The target was a DUF4351 domain-containing protein from Rosistilla oblonga, or possibly one domain of it: MPTIAEEWKEEGRQEGRQEGRQEGAMIGQVLAYQQFLGRPTSGEEALLAMESGELRALFQQLDAEFRKLRR

The starting binder was an antibody Fv, with residues numbered sequentially along each chain: VH: EVQLVESGGGLVQPGGSLRLSCAASGFTVSDRSIHWVRQAPGKGLEWVASIRASVGSTYYADSVKGRFTISADTSKNTAYLQMNSLRAEDTAVYYCARQGDSDSGGGFYYWGQGTLVTVSS VL: DIQMTQSPSSLSASVGDRVTITCRASQSNVIGLAWYQQKPGKAPKLLIYSFSNLASGVPSRFSGSRSGTDFTLTISSLQPEDFATYYCQQLGITLLRTFGQGTKVEIK

Here is the predicted structure of the unmutated complex.
Amino acid sequence: MPTIAEEWKEEGRQEGRQEGRQEGAMIGQVLAYQQFLGRPTSGEEALLAMESGELRALFQQLDAEFRKLRR
Amino acid sequence: EVQLVESGGGLVQPGGSLRLSCAASGFTVSDRSIHWVRQAPGKGLEWVASIRASVGSTYYADSVKGRFTISADTSKNTAYLQMNSLRAEDTAVYYCARQGDSDSGGGFYYWGQGTLVTVSS
Amino acid sequence: DIQMTQSPSSLSASVGDRVTITCRASQSNVIGLAWYQQKPGKAPKLLIYSFSNLASGVPSRFSGSRSGTDFTLTISSLQPEDFATYYCQQLGITLLRTFGQGTKVEIK
């Protein structure tokens, strides 16, 4: 039977994995947009170092450019 | 209230070393990217280095790469700039800085008061 | 690194004038652009972030714009307290940052 402390540790690991998957998905989307639009790549390491607001701003900028091309 | 306070500046000979501190309050230093920006007397601003301690990432301007090391100590809520092999052109006021709380797109809203480093024989 | 060329290096204007300061990036991969005001002996103050967003507490006479690799700070009606040096700062896709060399604004 897991202790309360063991349960809290597992909950922390689950939350960390979920946040990493969400950031990983956005990083992947940014890389794909950079490739599609012919932009230089940031590289995964730099994207991982971005604060969430910076990464979101870059994603939104690239997404807007992509949507303009589809019109 | 977010505050950044630099310390550790002073007079040092060329080839010498100095460590600057950026003491943070109002937030946890490992949660945000901390930046060093310098300004030589009568000159413009130059970005120097950054650290995001929570992910272990550091970046340096070419002018200081290999000579300066940025670090953070979460237990003291402080970032550091270790400056080695100092040159006269490193003479400057050194600021630490941080981005704003919400979607600031990389703009530095918070600045310390600066600490003067003089590299002279 | 992305080079930022800021112009003019200095200007002189009267209270009420419209003032325009320009930065040009050497490459098109700028993902963020900020403008700062600095008065002698003080740390820089953020005016504009993300190309055109006004920072908290900054008067609405300040605005920023982008056209390709050209970035513009505009002061619609210059005030006596706007005497300062202005800097642009870019954020590149690799997290490196570069400042323009500055524009000193003098009030006639």
């Amino acid at each position: 039977m897991p202790t309360i402390a063991e349960e809290w540790k597992e909950e922390g690991r689950q939350e960390g994995r979920q946040e990493g998957r969400q950031e990983g998905a956005m990083i992947g989307q940014v890389l794909a947009y950079q490739q599609f639009l012919g932009r230089p790549t940031s590289g995964e390491e730099a994207l991982l170092a971005m604060e969430s607001g910076e990464l979101r701003a870059l994603f939104q900028q690239l997404d807007a450019e992509f949507r303009k091309l589809r019109r | 209230e977010v505050q950044l306070v630099e310390s550790g500046g002073g007079l040092v000979q060329p080839g010498g070393s100095l460590r600057l501190s950026c003491a943070a309050s109002g937030f946890t230093v490992s949660d945000r990217s901390i930046h060093w920006v310098r300004q030589a007397p009568g000159k413009g601003l130059e970005w120097v280095a950054s650290i995001r301690a929570s992910v272990g990432s550091t970046y340096y301007a070419d002018s200081v790469k290999g000579r300066f090391t940025i670090s953070a100590d979460t237990s003291k809520n402080t970032a550091y700039l270790q400056m080695n092999s100092l040159r006269a052109e490193d003479t400057a006021v050194y600021y630490c800085a941080r981005q704003g709380d919400s979607d600031s797109g990389g703009g530095f809203y918070y600045w310390g008061q600066g600490t003067l480093v003089t590299v002279s024989s | 690194d992305i080079q930022m060329t800021q112009s003019p290096s200095s200007l002189s204007a009267s209270v009420g004038d419209r003032v325009t300061i320009t930065c040009r990036a050497s490459q098109s991969n700028v993902i963020g652009l900020a403008w700062y005001q600095q008065k002698p002996g003080k740390a820089p103050k953020l005016l504009i972030y993300s190309f055109s967003n006004l920072a908290s507490g900054v008067p609405s006479r300040f605005s920023g714009s982008r056209s390709g690799t050209d970035f513009t700070l505009t002061i619609s009606s210059l005030q006596p307290e706007d005497f300062a040096t202005y800097y642009c700062q870019q954020l590149g896709i690799t997290l490196l940052r570069t400042f323009g060399q500055g524009t000193k604004v003098e009030i006639k």

The site combined helical surface, including target Ala49, Glu54 and Leu58, with loop residues such as Pro40, Ser42, Met50 and Glu51. Heavy-chain Arg32 formed a salt bridge with target Glu51, and light-chain Arg97 formed another with target Glu54. All structures and effects on binding described here came from computer prediction, not from experiment. Each mutant was made from, and compared with, the best design so far, called the template.

The first mutant combined heavy-chain Arg52Phe with light-chain Leu91His. The arginine had hydrogen-bonded to the backbone of target Met50 and rested against Glu51, while the leucine lay against target Glu54. The pair was expected to hurt, and the starting design remained the template. The mutant could not be placed on the target with confidence, so neither its contacts nor the responsible mutation could be identified.

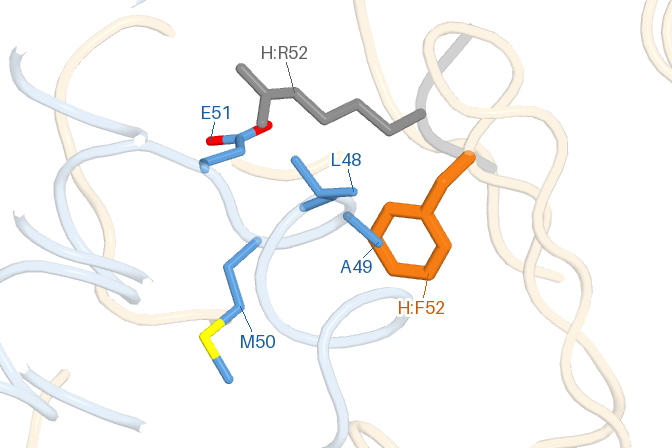
Heavy-chain Arg52Phe is shown near target Leu48 to Glu51, with the old side chain in gray, the new in orange and the target in blue. Only one of the repeated predictions is pictured each time, with dashes for its possible hydrogen bonds; the text counts only contacts that most of the models share.

Light-chain Leu91Phe and Leu96Ile came next, both in CDR-L3. Of the two leucines, only Leu91 had a steady contact, with target Glu54. This mutant was expected to be a stronger binder and became the template. Phe91 kept that contact, and Ile96 stayed clear of the target. Light-chain Ile31 gained target Ala57, while light-chain Ile93 stopped packing against target Ser42. The ring may have covered the glutamate's methylene groups better, but the mutations were not separated.

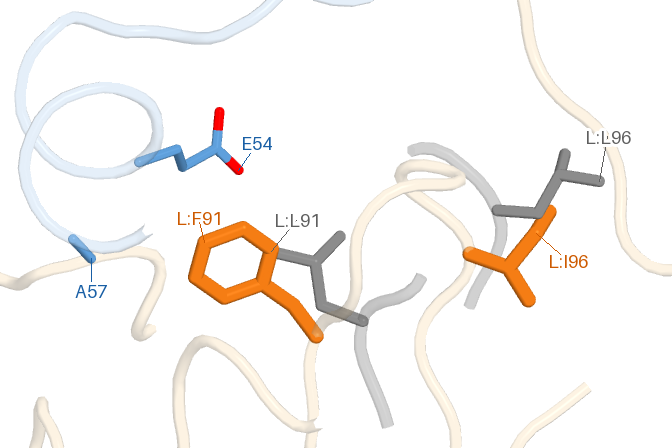
Light-chain Leu91Phe and Leu96Ile are shown with target Glu54 and Ala57.

Heavy-chain Gly105Pro altered a CDR-H3 residue that had no lasting contact with the target. It was expected to help and was carried forward. The proline settled against target Gly53 and Glu54. A helical glycine leaves room for a ring to approach closely, and proline probably also stiffened this glycine-rich antibody loop.

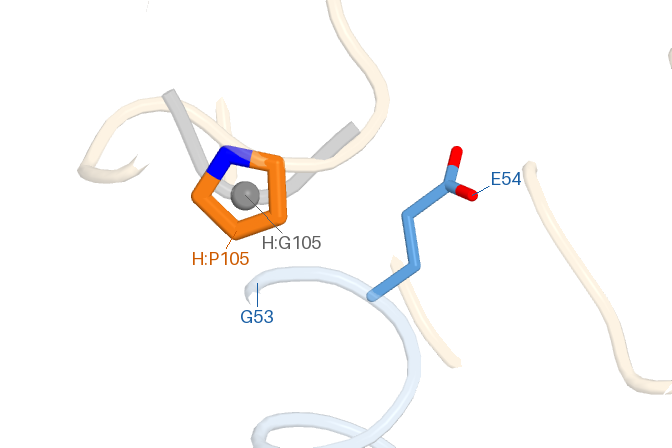
Heavy-chain Gly105Pro is shown with target Gly53 and Glu54.

The neighboring heavy-chain Gly106, which only grazed target Glu54, was changed in Gly106Val. Predicted binding hardly moved, and the mutation was set aside. The valine leaned on Glu54, and heavy-chain Gln99 gained a hydrogen bond to target Glu51, but heavy-chain Pro105 lost its contact with Glu54. One contact seemed to have been traded for another.

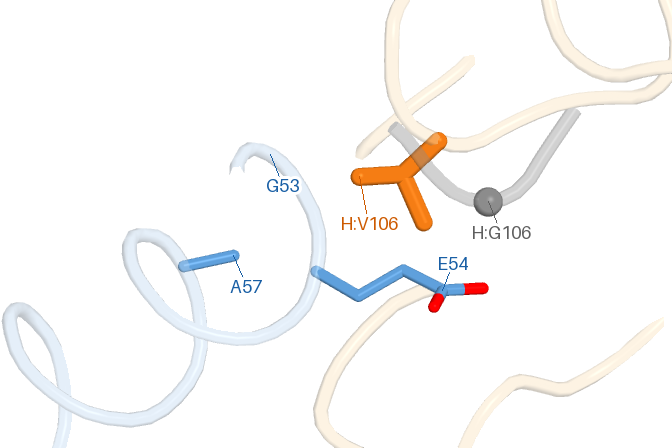
Heavy-chain Gly106Val is shown with target Gly53, Glu54 and Ala57.

Light-chain Phe91Ala removed a ring that, in the current template, lay against target Met50 and Glu54. A much weaker binder was expected, so Phe91 stayed. The alanine held neither partner. Despite gains elsewhere, heavy-chain Ser33, Tyr59 and Gln99 lost their packing against target Glu51, Ala49 and Glu54, respectively. Bulk at this position apparently helped to seat both antibody chains.

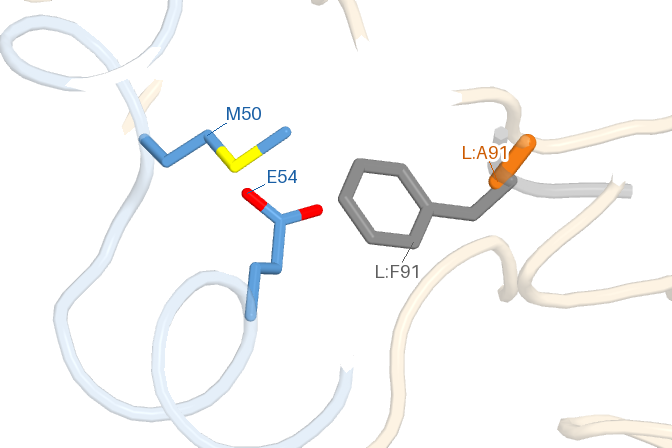
Light-chain Phe91Ala is shown with target Met50 and Glu54.

Light-chain Phe91Val put a branched side chain in place of the same ring over target Met50 and Glu54. It was expected to hurt badly and was discarded. The valine scarcely reached Glu54, and heavy-chain Gln99 again lost its packing there. Light-chain Ile31 gained target Met50 but gave up Ala57 and Gln61. Being nonpolar was evidently insufficient without enough length.

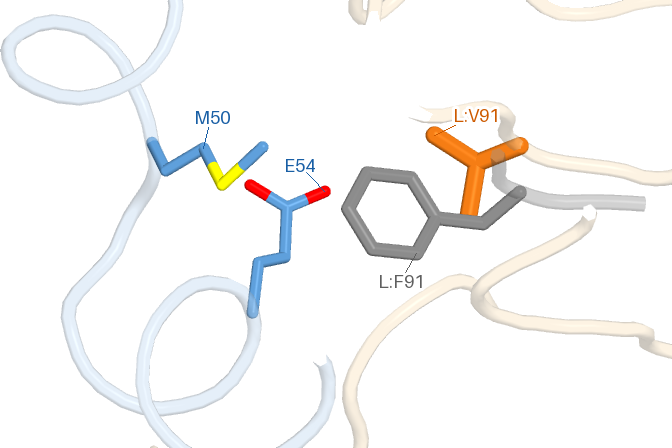
Light-chain Phe91Val is shown with target Met50 and Glu54.

Heavy-chain Tyr59Asn replaced a CDR-H2 ring that rested on target Ala49. The mutant was expected to bind about as well as the template, which was retained. The asparagine made no steady contact, suggesting that the tyrosine had contributed little, perhaps because light-chain Leu95 also covered Ala49.

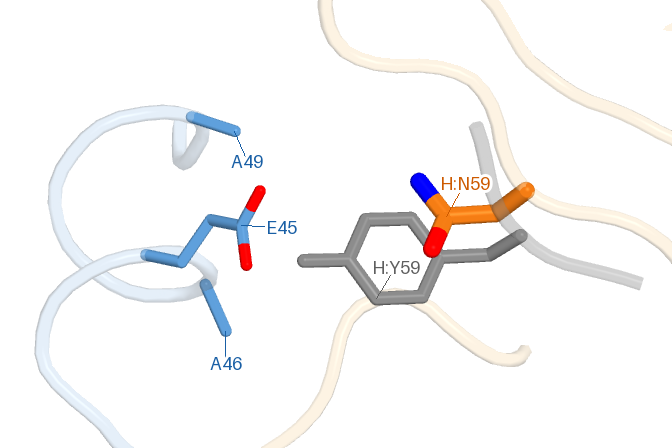
Heavy-chain Tyr59Asn is shown with target Glu45, Ala46 and Ala49.

Heavy-chain Gln99Asn was paired with light-chain Gly92Phe. The glutamine had both hydrogen-bonded to and packed against target Glu54, while the glycine just brushed target Met50. The result was expected to be a weaker binder and was dropped. Asn99 formed hydrogen bonds to target Glu51 and Glu54 but lost the packing, and Phe92 found no steady partner. Heavy-chain Arg52 also slipped off target Glu51, and light-chain Ile31 off Ala57. Either the shorter amide or the loss of a flexible glycine could have been responsible.

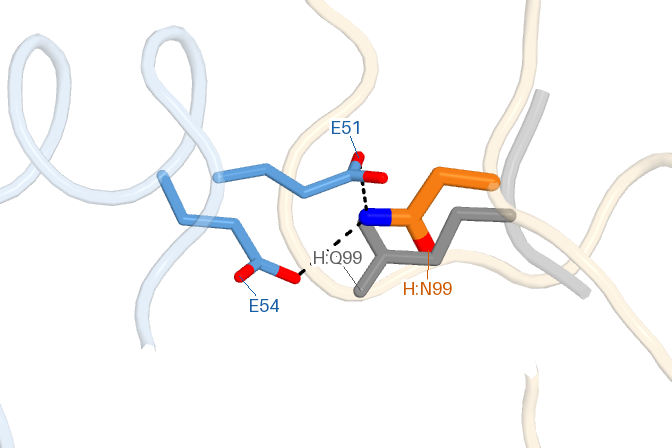
Heavy-chain Gln99Asn is shown with target Glu51 and Glu54.

Heavy-chain Arg52Tyr changed the residue that hydrogen-bonded to the backbone of target Met50 and lay against Glu51. It was expected neither to help nor to hurt, and the arginine stayed. The tyrosine spread across target Ala49, Met50, Glu51 and Glu54 and hydrogen-bonded to the last, while heavy-chain Gln99 gained a hydrogen bond to Glu51. However, heavy-chain Ser33 and Tyr59 and light-chain Ile31 lost packing. The gains and losses probably canceled, and a positive charge here appeared dispensable.

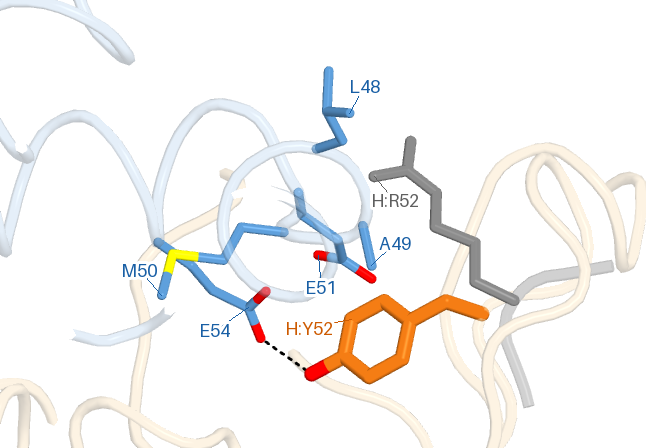
Heavy-chain Arg52Tyr is shown with target Leu48 to Glu51 and Glu54.

Light-chain Ile93Tyr altered a residue that touched target Pro40 and made a backbone hydrogen bond to Ser42. A stronger binder was expected, and this mutant became the template. The tyrosine preserved both interactions and also reached target Gln34, Arg39 and Leu58. Its long, flat side chain seemed suited to bridging the target's loop and helices, offering a ring to the proline and leucine and a polar tip to more polar surroundings.

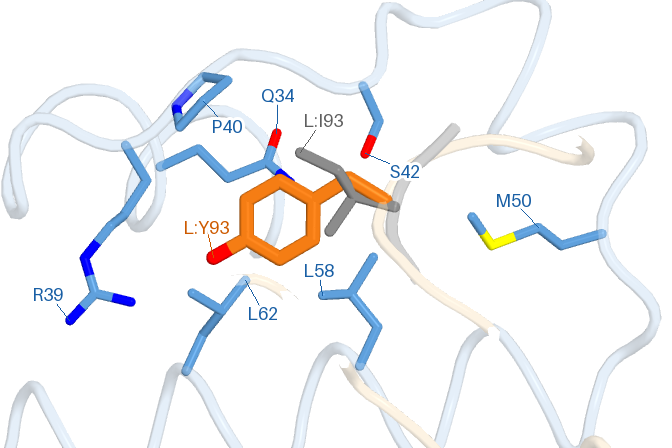
Light-chain Ile93Tyr is shown with target residues including Gln34, Arg39, Pro40, Ser42 and Leu58.

Light-chain Val30Phe and Phe91Leu were then combined. The valine had lightly touched target Gln61, and the phenylalanine had covered target Met50 and Glu54. No real change in binding was expected, and the template stood. Phe30 remained at the fringe of Gln61, while Leu91 held Glu54 but not Met50. New packing included light-chain Asn29 on target Pro40 and Ile31 on Met50, whereas light-chain Tyr93 lost target Arg39 and Pro40. Leucine may have been long enough where alanine and valine were not, although Phe30 could have masked a cost.

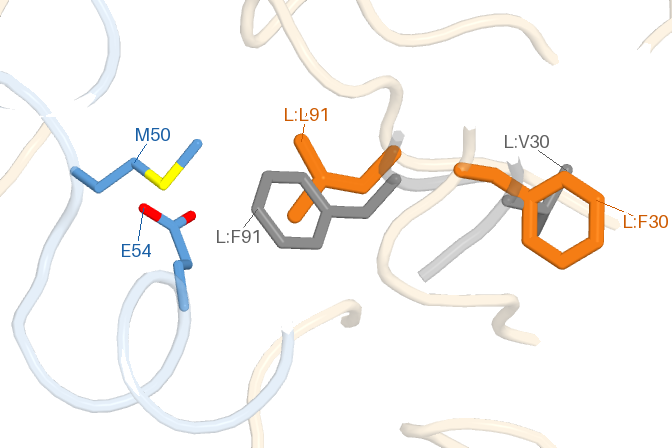
Light-chain Val30Phe and Phe91Leu are shown with target Met50 and Glu54.

Light-chain Tyr93Pro replaced the side chain spanning target Gln34, Arg39, Pro40 and Leu58. It was expected to hurt severely and was not kept. The backbone hydrogen bond to target Ser42 survived, but all of the residue's packing vanished. A new backbone hydrogen bond from light-chain Val30 to target Gln61 did not compensate. Much of the value of position 93 thus appeared to lie in its side chain.

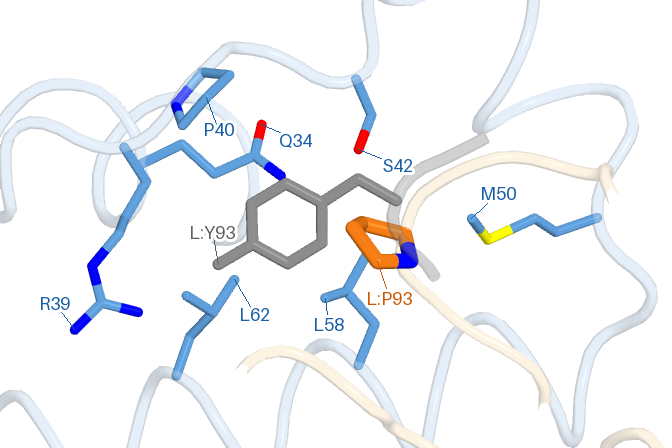
Light-chain Tyr93Pro is shown with target residues including Gln34, Arg39, Pro40, Ser42 and Leu58.

Light-chain Tyr93Phe removed only the hydroxyl from that tyrosine, which touched target Gln34, Arg39, Pro40 and Leu58. The mutant was expected to be a far weaker binder, so Tyr93 remained. Phenylalanine kept the backbone bond to target Ser42 and all the packing except that with Gln34. This pointed to the hydroxyl, which the isoleucine and proline had also lacked. No hydrogen bond had been evident for it, however, and the contacts did not fully explain so large an effect.

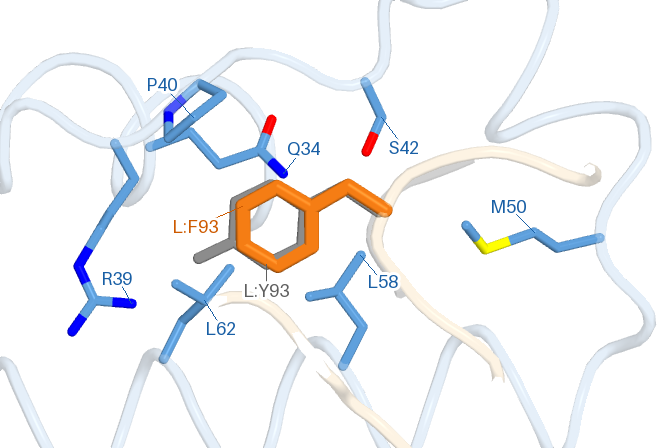
Light-chain Tyr93Phe is shown with target residues including Gln34, Arg39, Pro40, Ser42 and Leu58.

Light-chain Ile31Val shortened a CDR-L1 residue that packed against target Leu58 and Gln61 and made a backbone hydrogen bond to the latter. The mutation was expected to help and entered the template. The valine sat against target Ala57 and Leu58, and the backbone bond to Gln61 now came from light-chain Val30. Removing a methyl group may have let the loop fit more comfortably against the helix.

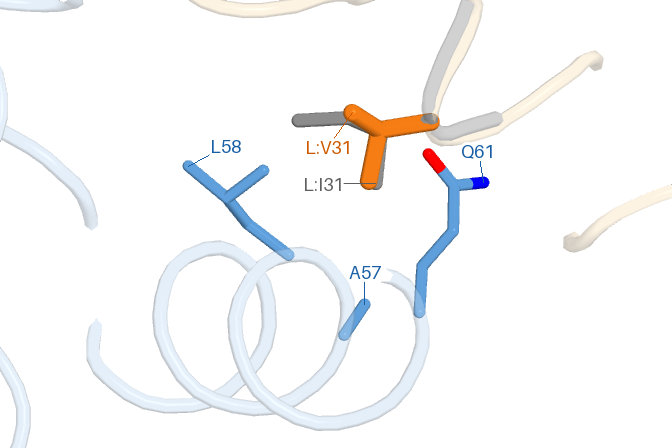
Light-chain Ile31Val is shown with target Ala57, Leu58 and Gln61.

Light-chain Leu95Asn put an amide where leucine had covered target Ala46, Ala49 and Met50. The expected binding was essentially unchanged, and leucine was retained. The asparagine gave up that packing but hydrogen-bonded to the backbone of Ala46, apparently an even exchange.

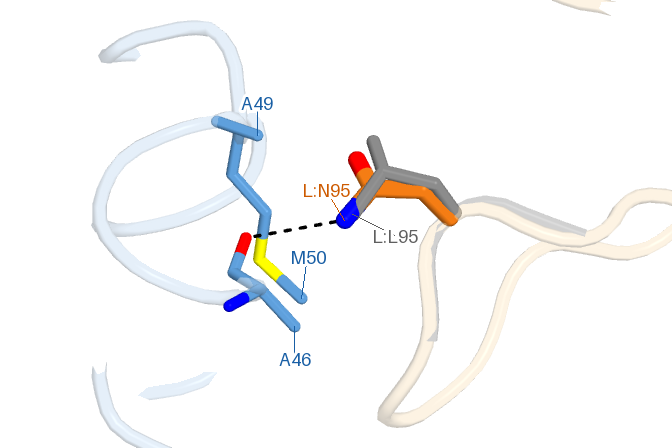
Light-chain Leu95Asn is shown with target Ala46, Ala49 and Met50.

Heavy-chain Ser33Gly removed a CDR-H1 side chain that lay against target Glu51, to which the residue's backbone also hydrogen-bonded. A weaker binder was expected, and the serine stayed. Glycine kept the bond but lost the packing. Heavy-chain Arg52 found new contacts, including a salt bridge with target Glu23, while light-chain Leu95 lost target Ala46. The serine may have steadied the loop around Glu51 in a way those gains could not replace.

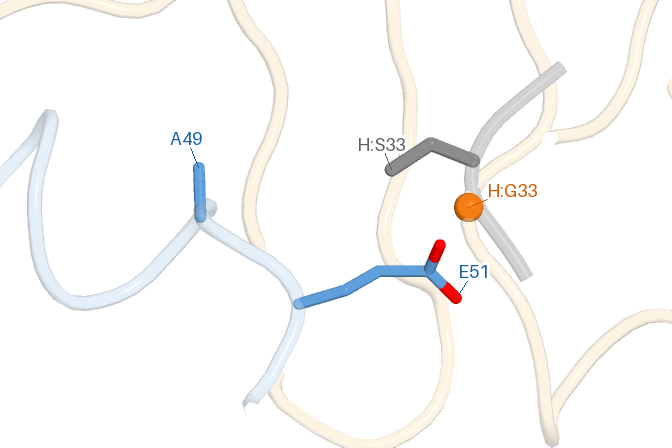
Heavy-chain Ser33Gly is shown with target Ala49 and Glu51.

Heavy-chain Gly106Ser was combined with light-chain Leu95His. The glycine had been at the edge of target Glu54, and the leucine had lain over target Ala46, Ala49 and Met50. Together they were expected to hurt, and neither was kept. Ser106 made no steady contact, while His95 preserved the leucine's packing and added a hydrogen bond to the backbone of Ala46. Light-chain Phe91 and Tyr93 also gained interactions. The contacts therefore did not explain the decline, and it could not be assigned to either mutation.

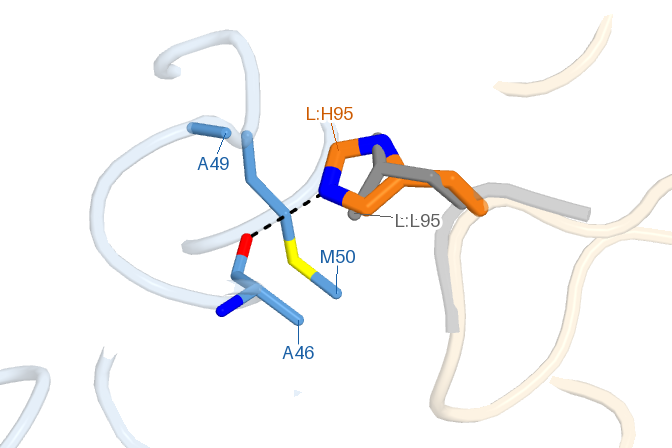
Light-chain Leu95His is shown with target Ala46, Ala49 and Met50.

Heavy-chain Gly106Pro placed a ring at the glycine that skimmed target Glu54. Its expected effect was negligible, leaving the template in place. Pro106 packed against Glu54, and heavy-chain Ser102 gained backbone hydrogen bonds with target Ser52 and Gly53, but heavy-chain Pro105 lost both Gly53 and Glu54. As with valine, a contact at position 106 seemed to come at its neighbor's expense.

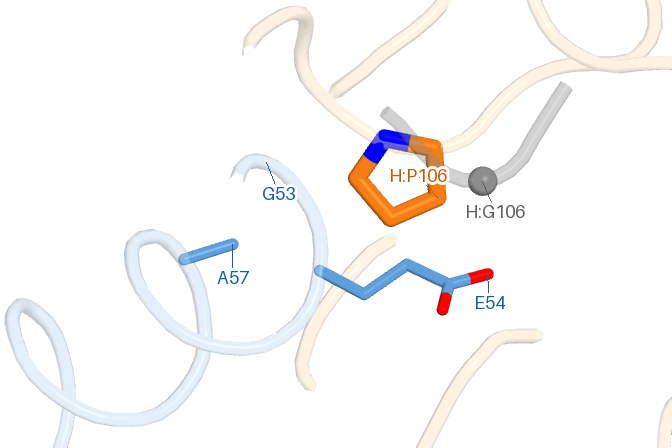
Heavy-chain Gly106Pro is shown with target Gly53, Glu54 and Ala57.

The best design carried heavy-chain Gly105Pro and light-chain Ile31Val, Leu91Phe, Ile93Tyr and Leu96Ile. It had a confidently predicted interface and was expected to be a much stronger binder than the starting antibody: VH: EVQLVESGGGLVQPGGSLRLSCAASGFTVSDRSIHWVRQAPGKGLEWVASIRASVGSTYYADSVKGRFTISADTSKNTAYLQMNSLRAEDTAVYYCARQGDSDSPGGFYYWGQGTLVTVSS VL: DIQMTQSPSSLSASVGDRVTITCRASQSNVVGLAWYQQKPGKAPKLLIYSFSNLASGVPSRFSGSRSGTDFTLTISSLQPEDFATYYCQQFGYTLIRTFGQGTKVEIK

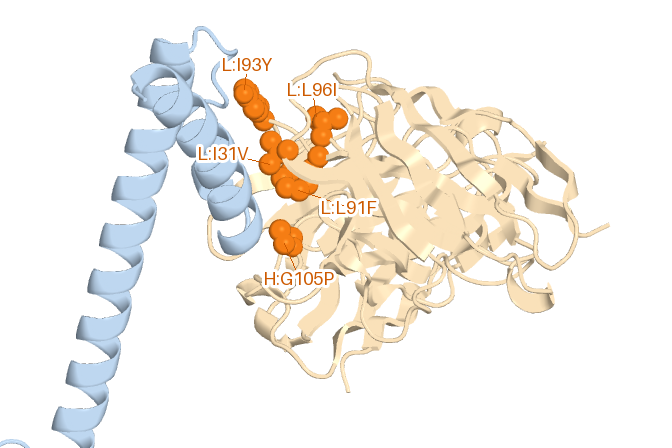
The final complex is shown with the target in pale blue, the binder in pale orange and the mutated side chains as orange spheres.

The predictions favored a binder that met the target's two glutamates with both polar partners and close packing. Target Glu51 was held by heavy-chain Arg32 and Ser33, and target Glu54 by heavy-chain Gln99 and light-chain Arg97, although the arginines themselves were never varied. Around Glu54, the preferred side chains were proline at heavy-chain 105 and a large nonpolar residue at light-chain 91, phenylalanine or possibly leucine. Light-chain 93 called specifically for tyrosine, reaching target Gln34, Arg39, Pro40 and Leu58, and light-chain 31 favored valine over isoleucine against target Ala57 and Leu58.

Heavy-chain 52, 59 and 106 and light-chain 95 tolerated some substitutions without predicted gain. The changes to avoid were small side chains at light-chain 91, loss of the hydroxyl or ring at light-chain 93, and glycine at heavy-chain 33. New contacts that displaced existing ones often brought no predicted benefit.